# Tuning an antibody against an Acidithiobacillus transcriptional regulator

The target is a transcriptional regulator from Acidithiobacillus: MNLISYLDEFGNSALAQALGVTPSLISQWKTGRRNISPESAIRIERATAGAVTRAELRPDIFGPLGGIRDQGAV

The starting antibody Fv, with its heavy (H:) and light (L:) chains each numbered sequentially: VH: QVQLVESGGGLVKPGGSLRLSCAASGFTFSIYYMNWVRQAPGKGLEWVGRIGTKASGYTTDHAAPVKGRFAISRDDSENTLYLQMNSLKTEDTAVYYCTTATILPIGGGEESVNVWGQGTMVTVSS VL: DIQMTQSPSSLSASVGDRVTITCRAGQSVYRELNWYQQKPGKAPKLLIYAVDNLESGVPSRFSGSGSGTDFTLTISSLQREDFATYYCQQDAYGMSFGGGTKVEIK

A model of the two together, with the target as the first chain:
């Protein structure tokens, strides 16, 4: 699921507590006012048990065409 | 008493198939990504693949050498991870471990469980 | 698959020696770098996660450092129980391991 849908179902405060960040930061991520770092994207995936993936949060880095190399290579 | 126990290893000829099982107990299996890691005799560790949670849509990812030949699945109601191995090659000969290998804490007060099974030996030989 | 180059492949050391093992990733893995210890006939044991965090029960003589592509495991004063094989492992892009470093008694 995307981050917005996750937060609508489970709340900002629960994720903020799990990550050790402020609810304000979660709100800024939700609204797009602040970019989600690659490290935060990884932590969000782990904190949500995979409901929100790093590839969904940062497709430019972790998606099929992301990163610095040919991610399509099998 | 967190535990993973692999089974189903054995001797198989090249081109054959084998299915490994990994039984989990003592932790909430359904919220962990699960990995298969192998180790050829006298060699290093090699990641085989990973399956995500129900929340992730049971997404799978495989190392290049096994992609298209191996399939990872899980049954959360039975706390069991599976590895279906097809078109086996002699280079697939290894001890196969299942593991959480999850390193960062899972939020909400549940600590990360880093656990490995004892491994099951797969021998691919003519 | 991210290539992880681990150095040296083996080393000989004495009890009390400072040991340094290096790991280089083929591209940035951020801070998603872990270290494992493995003894013959046993499953790997996590030592250090996220570059520099000691797993519970791991002695303080183990430490990790680095970021991005270059990482180091240090054992400040080698003990008899530290003779084992050590692996680095990245978890940013799937998973991959270094080739291992066998630490042997001199």
């Amino acid at each position: 699921m995307n981050l917005i849908s996750y937060l609508d179902e489970f709340g900002n405060s629960a994720l903020a507590q799990a990550l050790g960040v402020t609810p304000s930061l979660i709100s800024q991520w939700k609204t797009g006012r602040r970019n989600i770092s690659p490290e935060s994207a990884i932590r969000i995936e782990r904190a949500t048990a995979g409901a929100v993936t790093r590839a969904e949060l940062r497709p430019d880095i972790f998606g099929p065409l992301g990163g610095i190399r040919d991610q399509g290579a099998v | 008493q967190v535990q993973l126990v692999e089974s189903g290893g054995g001797l198989v000829k090249p081109g054959g198939s084998l299915r490994l099982s990994c039984a989990a107990s003592g932790f909430t299996f359904s919220i962990y990504y699960m990995n298969w890691v192998r180790q050829a005799p006298g060699k290093g560790l090699e990641w085989v693949g990973r399956i995500g949670t129900k929340a992730s849509g049971y997404t799978t990812d495989h190392a290049a050498p096994v992609k298209g030949r191996f399939a990872i699945s899980r049954d959360d109601s039975e706390n069991t991870l599976y590895l279906q191995m097809n078109s086996l090659k002699t280079e697939d000969t290894a001890v196969y471990y299942c593991t959480t290998a999850t390193i960062l804490p899972i939020g909400g007060g549940e600590e990360s469980v880093n656990v490995w099974g004892q491994g099951t030996m797969v021998t691919v030989s003519s | 698959d991210i290539q992880m180059t681990q150095s040296p492949s083996s080393l000989s050391a004495s009890v009390g020696d400072r040991v340094t093992i290096t790991c280089r990733a083929g591209q940035s893995v951020y801070r998603e770098l872990n270290w494992y210890q493995q003894k013959p006939g046993k499953a790997p044991k996590l030592l250090i996660y996220a570059v520099d965090n000691l797993e519970s029960g791991v002695p303080s003589r183990f430490s990790g450092s680095g970021s991005g592509t270059d990482f180091t495991l240090t054992i400040s004063s080698l003990q008899r129980e530290d003779f084992a094989t050590y692996y680095c492992q990245q978890d940013a892009y799937g998973m991959s391991f270094g080739g291992g470093t066998k630490v042997e008694i001199k």

All structures and binding effects described here are computed predictions, not measurements.

## H:Thr53Ile + L:Tyr30Phe

H:Thr53 in CDR-H2 hydrogen-bonds to the backbone of the target's Ala49, while L:Tyr30 in CDR-L1 rests against target Pro38, Glu39 and Phe62. What happens when both give up their hydroxyls?

Computed binding goes down sharply, and the starting design remains the current lead. The variant cannot be placed reliably on the target. Isoleucine's inability to form the threonine's hydrogen bond may matter, but either replacement could be responsible.

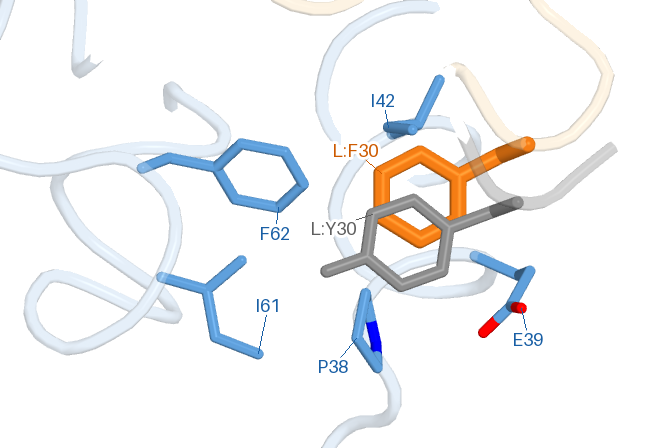
L:Tyr30Phe, with the old side chain gray, the new one orange, and target residues including Pro38, Glu39 and Phe62 blue. In every panel, a dashed line is a polar contact in that particular model; the description keeps to bonds found in a majority of the models.

## H:Glu110Asp + L:Asp91Gln

H:Glu110 in CDR-H3 has no stable target contact. L:Asp91 in CDR-L3 forms a salt bridge with target Arg46 and a backbone hydrogen bond to Arg54. How does shortening one acid and neutralizing the other play out?

The result is a predicted gain, and both replacements carry forward. The pose shifts, with L:Gln91 keeping only the backbone bond and H:Asp110 still unengaged. These contacts do not explain the improvement.

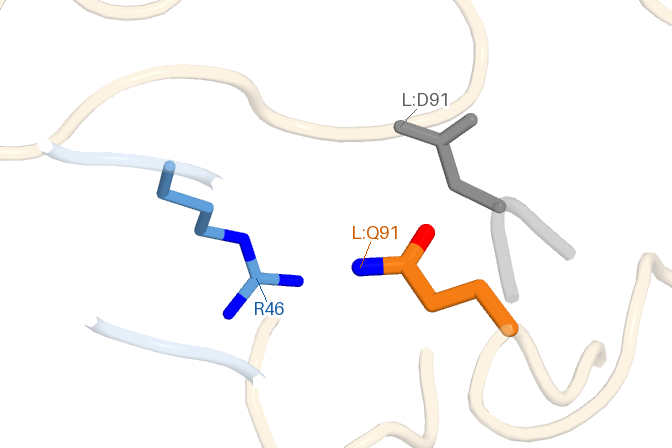
L:Asp91Gln beside target Arg46.

## H:Tyr33Trp + H:Leu104Phe + L:Glu32Ser

H:Tyr33 in CDR-H1 hydrogen-bonds to target Glu45 and lies against it and Gly50. H:Leu104 in CDR-H3 grazes target Arg46, while L:Glu32 in CDR-L1 pairs with that arginine and touches Ile42. What do larger rings and a small serine bring?

They bring a large predicted loss and are dropped. No dependable pose emerges. Tryptophan lacks the tyrosine's hydroxyl and serine lacks the charge, so lost polar interactions are a plausible cause.

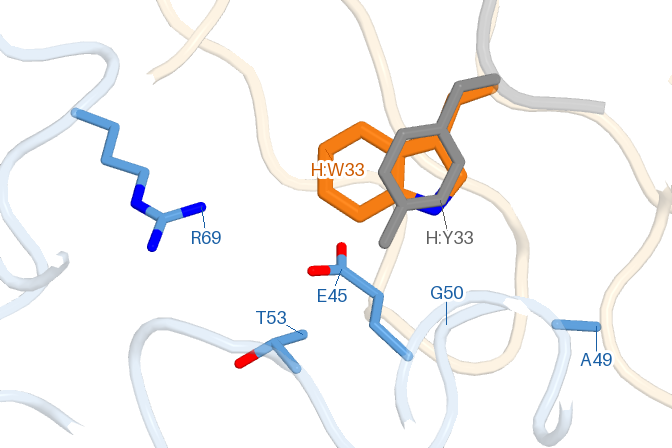
H:Tyr33Trp laid onto the earlier design's pose, near target Glu45, Ala49 and Gly50.

## L:Gln91Asp + L:Ala92Val + L:Met95Tyr

In CDR-L3, L:Gln91 and L:Ala92 both hydrogen-bond through their backbones to target Arg54, while L:Met95 makes no consistent contact. How does the loop respond to its original acid plus extra bulk?

Computed binding falls steeply, so the current lead stands. In a shifted pose, the backbone bonds survive, L:Asp91 regains the salt bridge to target Arg46, and L:Val92 reaches Ile42 and Phe62. Added contacts evidently do not guarantee a predicted gain.

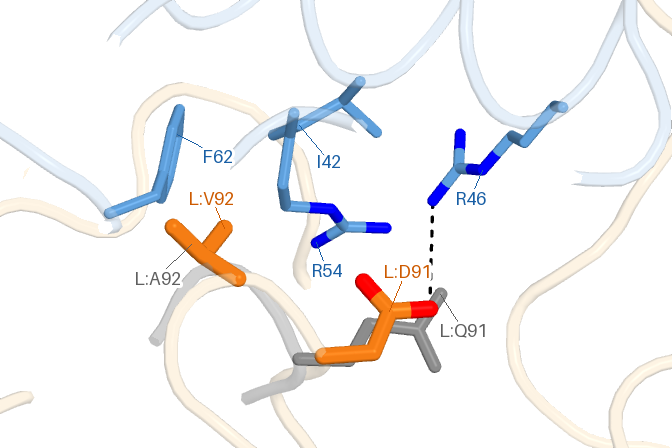
L:Gln91Asp + L:Ala92Val with target Ile42, Arg46, Arg54 and Phe62.

## L:Gln91Asp

L:Gln91 meets the target only through its backbone bond to Arg54. Does its side chain matter when aspartate returns alone?

It does: computed binding goes down, and glutamine stays. The pose shifts and the backbone bond persists, this time without a salt bridge. This step isolates a preference for glutamine, perhaps because a charge here sheds water without enough compensation.

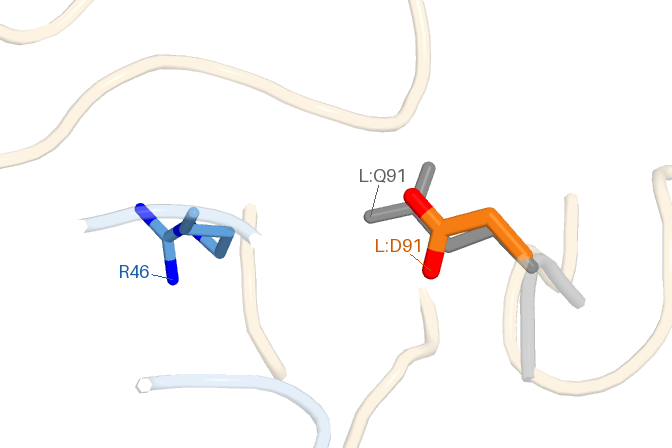
L:Gln91Asp next to target Arg46.

## H:Ser56Arg + H:Thr59Gln + L:Tyr30Leu

In CDR-H2, H:Ser56 sits against target Gly50 and H:Thr59 has no regular partner. L:Tyr30 covers target Pro38, Glu39 and Phe62. What follows from lengthening the first two and trading the ring for leucine?

A large predicted loss follows, and none is kept. The antibody adopts a different pose, with H:Arg56 on target Asp70, H:Gln59 on Pro64, and L:Leu30 on Glu39 and Ile42. The new side chains may fit the earlier arrangement poorly.

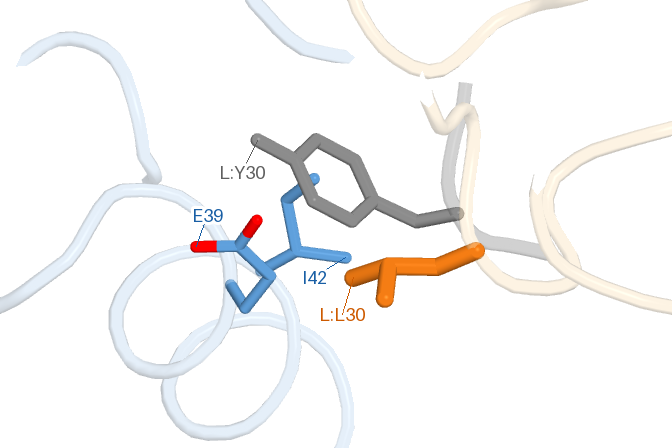
L:Tyr30Leu near target Glu39 and Ile42, with the old binder laid onto the new pose.

## H:Pro105Val

H:Pro105 in CDR-H3 only brushes target Arg46. What does exchanging its rigid ring for a branched side chain do?

Computed binding goes up, making this the current lead. As the pose shifts, H:Val105 settles among target Leu19, Arg43, Arg46 and Ala47. H:Ile103 now meets Arg46, and the H:Gly108 backbone bonds to the backbones of target Gln17 and Ala18. Removing proline probably frees the loop, while valine suits a patch of nonpolar side chains and arginine stems.

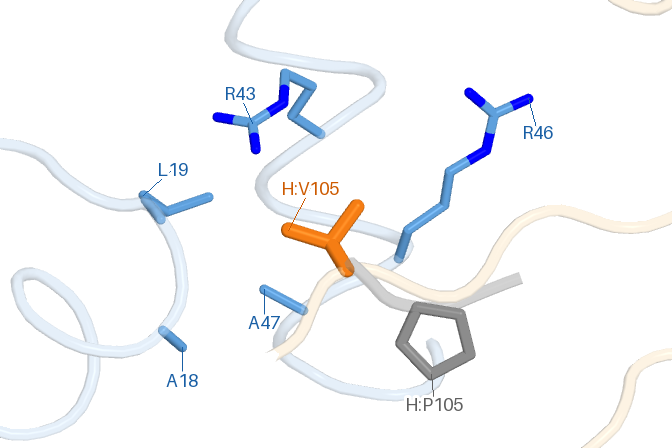
H:Pro105Val among target Leu19, Arg43, Arg46 and Ala47, with the old binder laid onto the new pose.

## H:Ala55Ile + L:Gln91Glu

H:Ala55 in CDR-H2 lies against target Ala49 and Ala51, and the L:Gln91 backbone bonds to Arg54. How do a larger hydrophobe and glutamine's acidic counterpart fare?

The predicted loss is large, and the pair is discarded. Both positions keep their contacts, but H:Gly108 loses its bond to target Gln17. Crowding at H:55, charge at L:91, or both could be responsible.

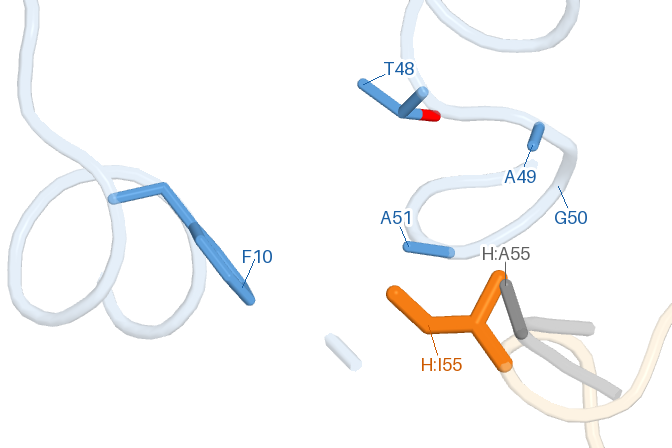
H:Ala55Ile facing target Thr48, Ala49, Gly50 and Ala51.

## L:Gln91Arg

With neutral L:Gln91 still bonded through its backbone to target Arg54, what would a positive charge do here?

Computed binding drops a long way, and glutamine is retained. The variant has no trustworthy pose. A long cation near target Arg46 and Arg54 probably brings repulsion or crowding.

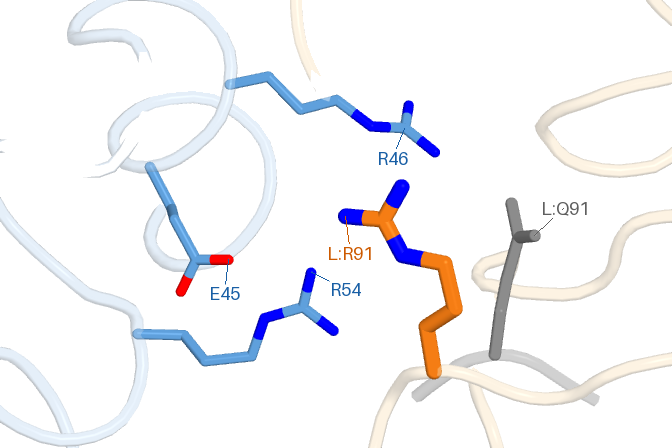
L:Gln91Arg with target Glu45, Arg46 and Arg54.

## H:Tyr33Val + H:Ile106Arg + L:Tyr93Met

H:Tyr33 engages target Glu45 and Gly50, H:Ile106 in CDR-H3 skims Ala18, and L:Tyr93 in CDR-L3 leans on Ile61 and Phe62. Where does removing both rings and adding a charge take the design?

It takes a large predicted loss, leaving the current lead in place. The pose is too uncertain to read contacts from. Losing the tyrosines' packing and hydrogen bonding is a reasonable explanation, though the arginine may contribute.

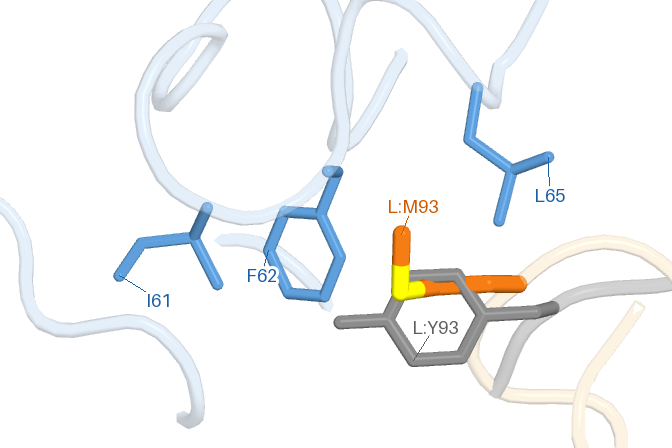
L:Tyr93Met beside target Ile61, Phe62 and Leu65.

## H:Ala55Val

The methyl group of H:Ala55 faces target Ala49 and Ala51. Is there room for valine when nothing else is replaced?

Apparently not, since computed binding goes down heavily, and alanine stays. Valine touches the same residues, but H:Ile103 leaves target Arg46 and H:Val105 leaves Leu19 and Arg43. Extra bulk may nudge the antibody enough to unseat CDR-H3, which would also fit the earlier isoleucine result.

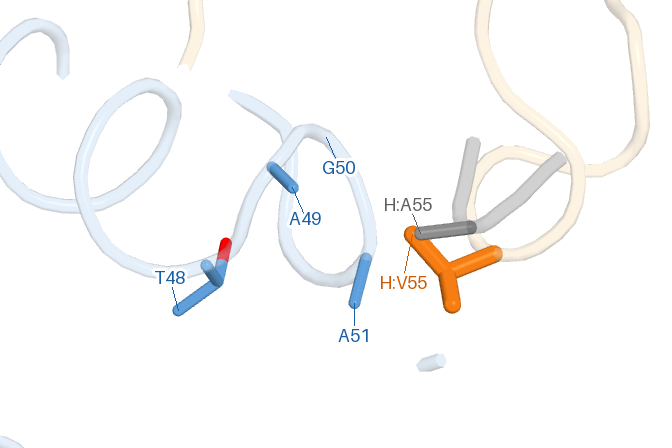
H:Ala55Val against target Thr48, Ala49, Gly50 and Ala51.

## H:Ser56Asn + H:Gly107Asn + H:Gly109Gln

H:Ser56 rests on target Gly50. In CDR-H3, H:Gly107 lightly touches target Gln17 and Ala18, and H:Gly109 grazes Ala18 and Arg43. What comes of placing amides at all three?

This step yields a predicted gain and becomes the current lead. H:Asn56 adds a hydrogen bond to the target's Gly50 backbone, H:Asn107 bonds backbone to backbone with Ala18, and H:Gln109 just brushes Arg43. H:Gly108 trades its bond to target Gln17 for one to Arg43. Better hydrogen bonding probably helps, though no single replacement can take the credit.

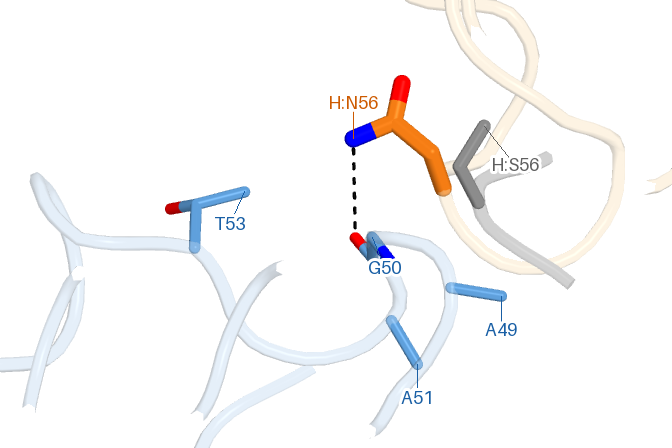
H:Ser56Asn near target Ala49, Gly50 and Ala51.

## H:Ala101Asp

H:Ala101 in CDR-H3 has no lasting contact with the target. Does an acid here make a difference?

Computed binding is essentially unchanged, and the replacement is not adopted. The aspartate finds no target partner either, which may explain the tolerance, although H:Asn107 loses its bond to target Ala18.

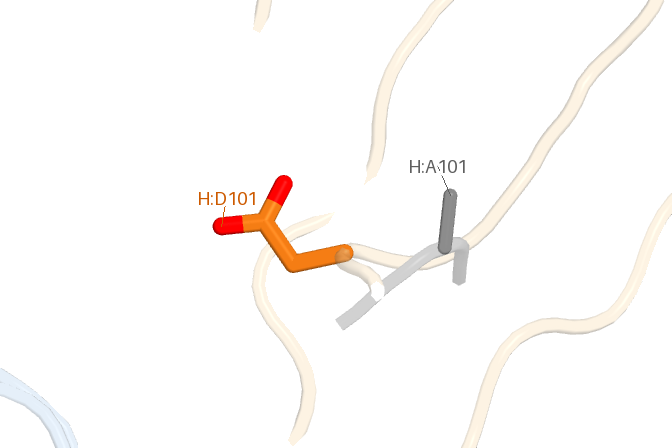
H:Ala101Asp, with no target residue close enough to draw.

## H:Glu111Leu + L:Arg31Ser

Neither H:Glu111 in CDR-H3 nor L:Arg31 in CDR-L1 touches the target consistently. What if both charges go?

The outcome is a large predicted loss, so both are retained. The new residues also lack steady contacts, yet H:Gly108 loses its bond to target Arg43. An indirect effect on loop shape is possible, but the contacts leave the cause unclear.

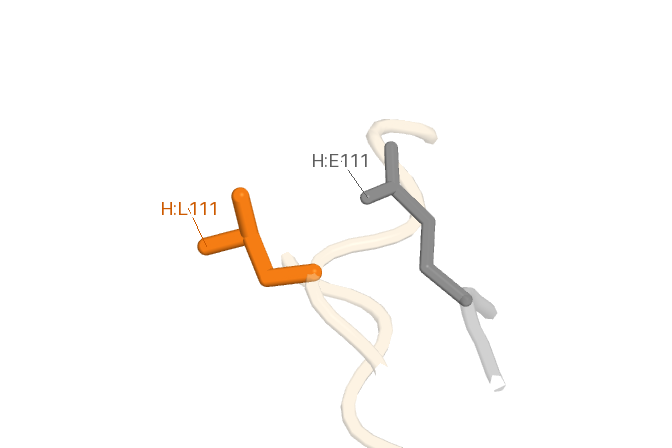
H:Glu111Leu, with the old binder laid onto the new pose and no target residue near enough to draw.

## H:Asn56Val + H:Asp110Ser + L:Tyr30Phe

In the current lead, H:Asn56 hydrogen-bonds to target Gly50, H:Asp110 now forms a salt bridge with Arg43, and L:Tyr30 covers Pro38, Ile61 and Phe62. How does a less polar set compare?

Computed binding goes far down, and the set is rejected. H:Val56 touches Gly50 without bonding, H:Ser110 scarcely reaches Arg43, and L:Phe30 keeps the ring's contacts. H:Tyr33 also loses its bond to target Glu45, and H:Ala55 leaves Ala49. The missing polar interactions are the likeliest cause.

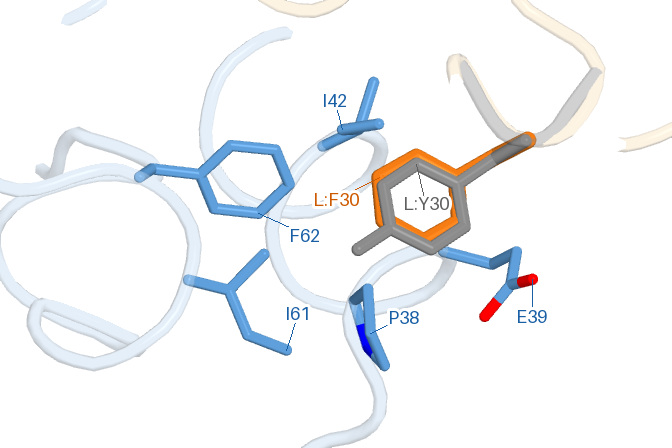
L:Tyr30Phe with target Pro38, Ile61 and Phe62.

## H:Val105Ile + H:Asn107Gly + L:Ala92Val

H:Val105 nestles among target Leu19, Arg43, Arg46 and Ala47, while the backbones of H:Asn107 and L:Ala92 bond to Ala18 and Arg54, respectively. What results from enlarging two hydrophobes and restoring the glycine?

A large predicted loss rules out the combination. H:Ile105 keeps only Leu19 and Arg43, and H:Gly107 loses the Ala18 bond. L:Val92 retains its bond and adds target Phe62, but H:Ala55 leaves Ala49 and L:Tyr30 leaves Ile61. Added bulk or a looser loop may disturb a close fit.

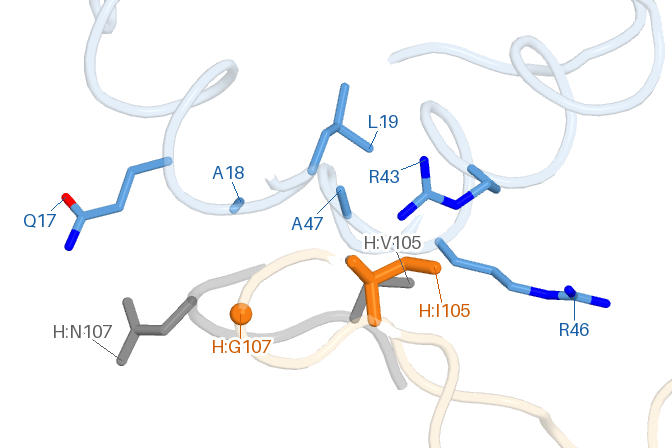
H:Val105Ile + H:Asn107Gly near target Ala18, Leu19, Arg43 and Arg46.

## H:Val105Ile + H:Asp110Glu

H:Val105 spans the target patch from Leu19 and Arg43 to Arg46 and Ala47, and H:Asp110 pairs with Arg43. What does one more carbon on each do?

Computed binding declines steeply, and the shorter residues stay. H:Ile105 holds only Arg46 and Ala47, while H:Glu110 pairs with Arg46 instead. H:Ala55 leaves target Ala49, and H:Asn107 loses its Ala18 bond. Length seems to matter even when the chemistry is conserved.

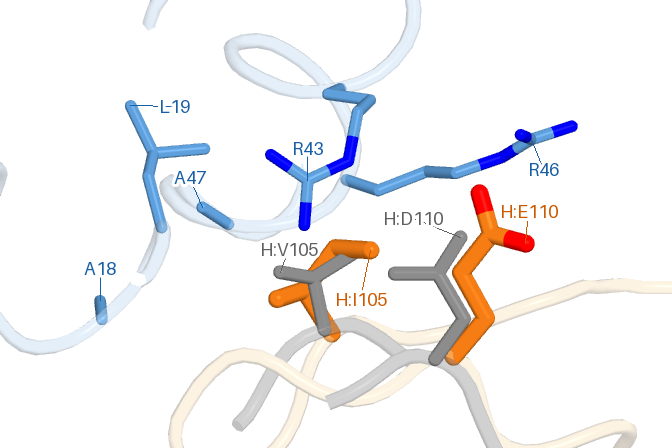
H:Val105Ile + H:Asp110Glu with target Leu19, Arg43, Arg46 and Ala47.

## H:Val105Gln + H:Gly108Tyr + L:Ala92Val

H:Val105 fills the same patch, the H:Gly108 backbone bonds to target Ala18 and Arg43, and the L:Ala92 backbone bonds to Arg54. How do an amide, a ring and a branched side chain do in their places?

The predicted loss is large, and none carries forward. The pose shifts, leaving H:Gln105 and H:Tyr108 merely grazing Ala18. L:Val92 keeps its bond and adds target Ile42 and Phe62, but H:Asp110 loses its salt bridge and H:Ala55 leaves Ala49. The CDR-H3 fit may depend on compact valine, flexible glycine, or both.

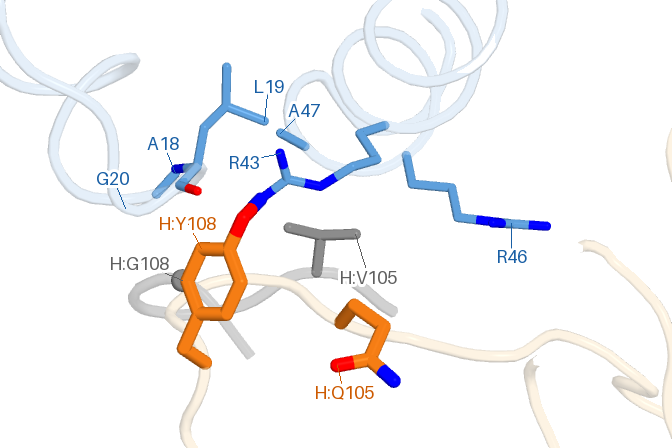
H:Val105Gln + H:Gly108Tyr near target Ala18, Leu19, Arg43 and Arg46.

## The resulting design

The best design overall carries H:Ser56Asn + H:Pro105Val + H:Gly107Asn + H:Gly109Gln + H:Glu110Asp + L:Asp91Gln. It shows a large predicted gain over the start, with a confidently modelled interface.

Its sequence: VH: QVQLVESGGGLVKPGGSLRLSCAASGFTFSIYYMNWVRQAPGKGLEWVGRIGTKANGYTTDHAAPVKGRFAISRDDSENTLYLQMNSLKTEDTAVYYCTTATILVINGQDESVNVWGQGTMVTVSS VL: DIQMTQSPSSLSASVGDRVTITCRAGQSVYRELNWYQQKPGKAPKLLIYAVDNLESGVPSRFSGSGSGTDFTLTISSLQREDFATYYCQQQAYGMSFGGGTKVEIK

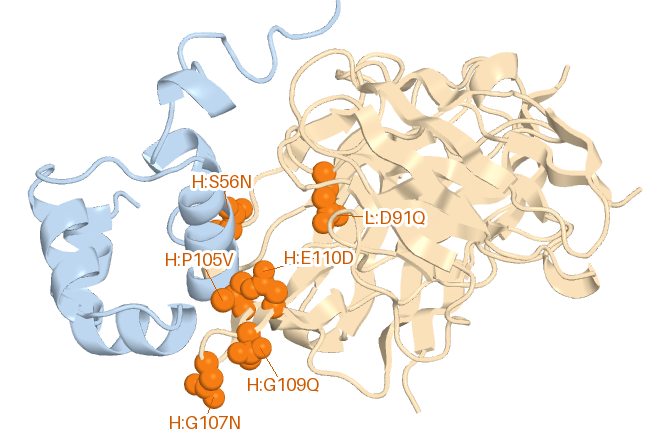
The whole final complex, with the target pale blue, the binder pale orange, and side chains that differ from the start as orange spheres.

## What this target wants from a binder

Along the target's helices, the predictions favor a compact hydrophobe, valine, at H:105 against Leu19, Arg43, Arg46 and Ala47, with H:Ile103 alongside. The acids H:Asp110 and L:Glu32 pair with target Arg43 and Arg46, respectively, while the backbones of H:Asn107 and H:Gly108 hold Ala18.

At the target's loop from Ala49 to Ala51, they favor small H:Ala55 flanked by the hydrogen-bonding side chains of H:Thr53 and H:Asn56, with H:Tyr33 bonding to nearby Glu45. The aromatic L:Tyr30 and L:Tyr93 cover target Ile61 and Phe62, and neutral L:Gln91 and small L:Ala92 offer their backbones to Arg54.

Single replacements argue most clearly against extra bulk at H:55 and charge of either sign at L:91. Combined replacements suggest, less specifically, avoiding larger residues at H:105, H:108 and L:92, and keeping the interface tyrosines and acids. Even residues without steady target contacts deserve care, since replacing H:Glu111 and L:Arg31 together sharply lowers computed binding.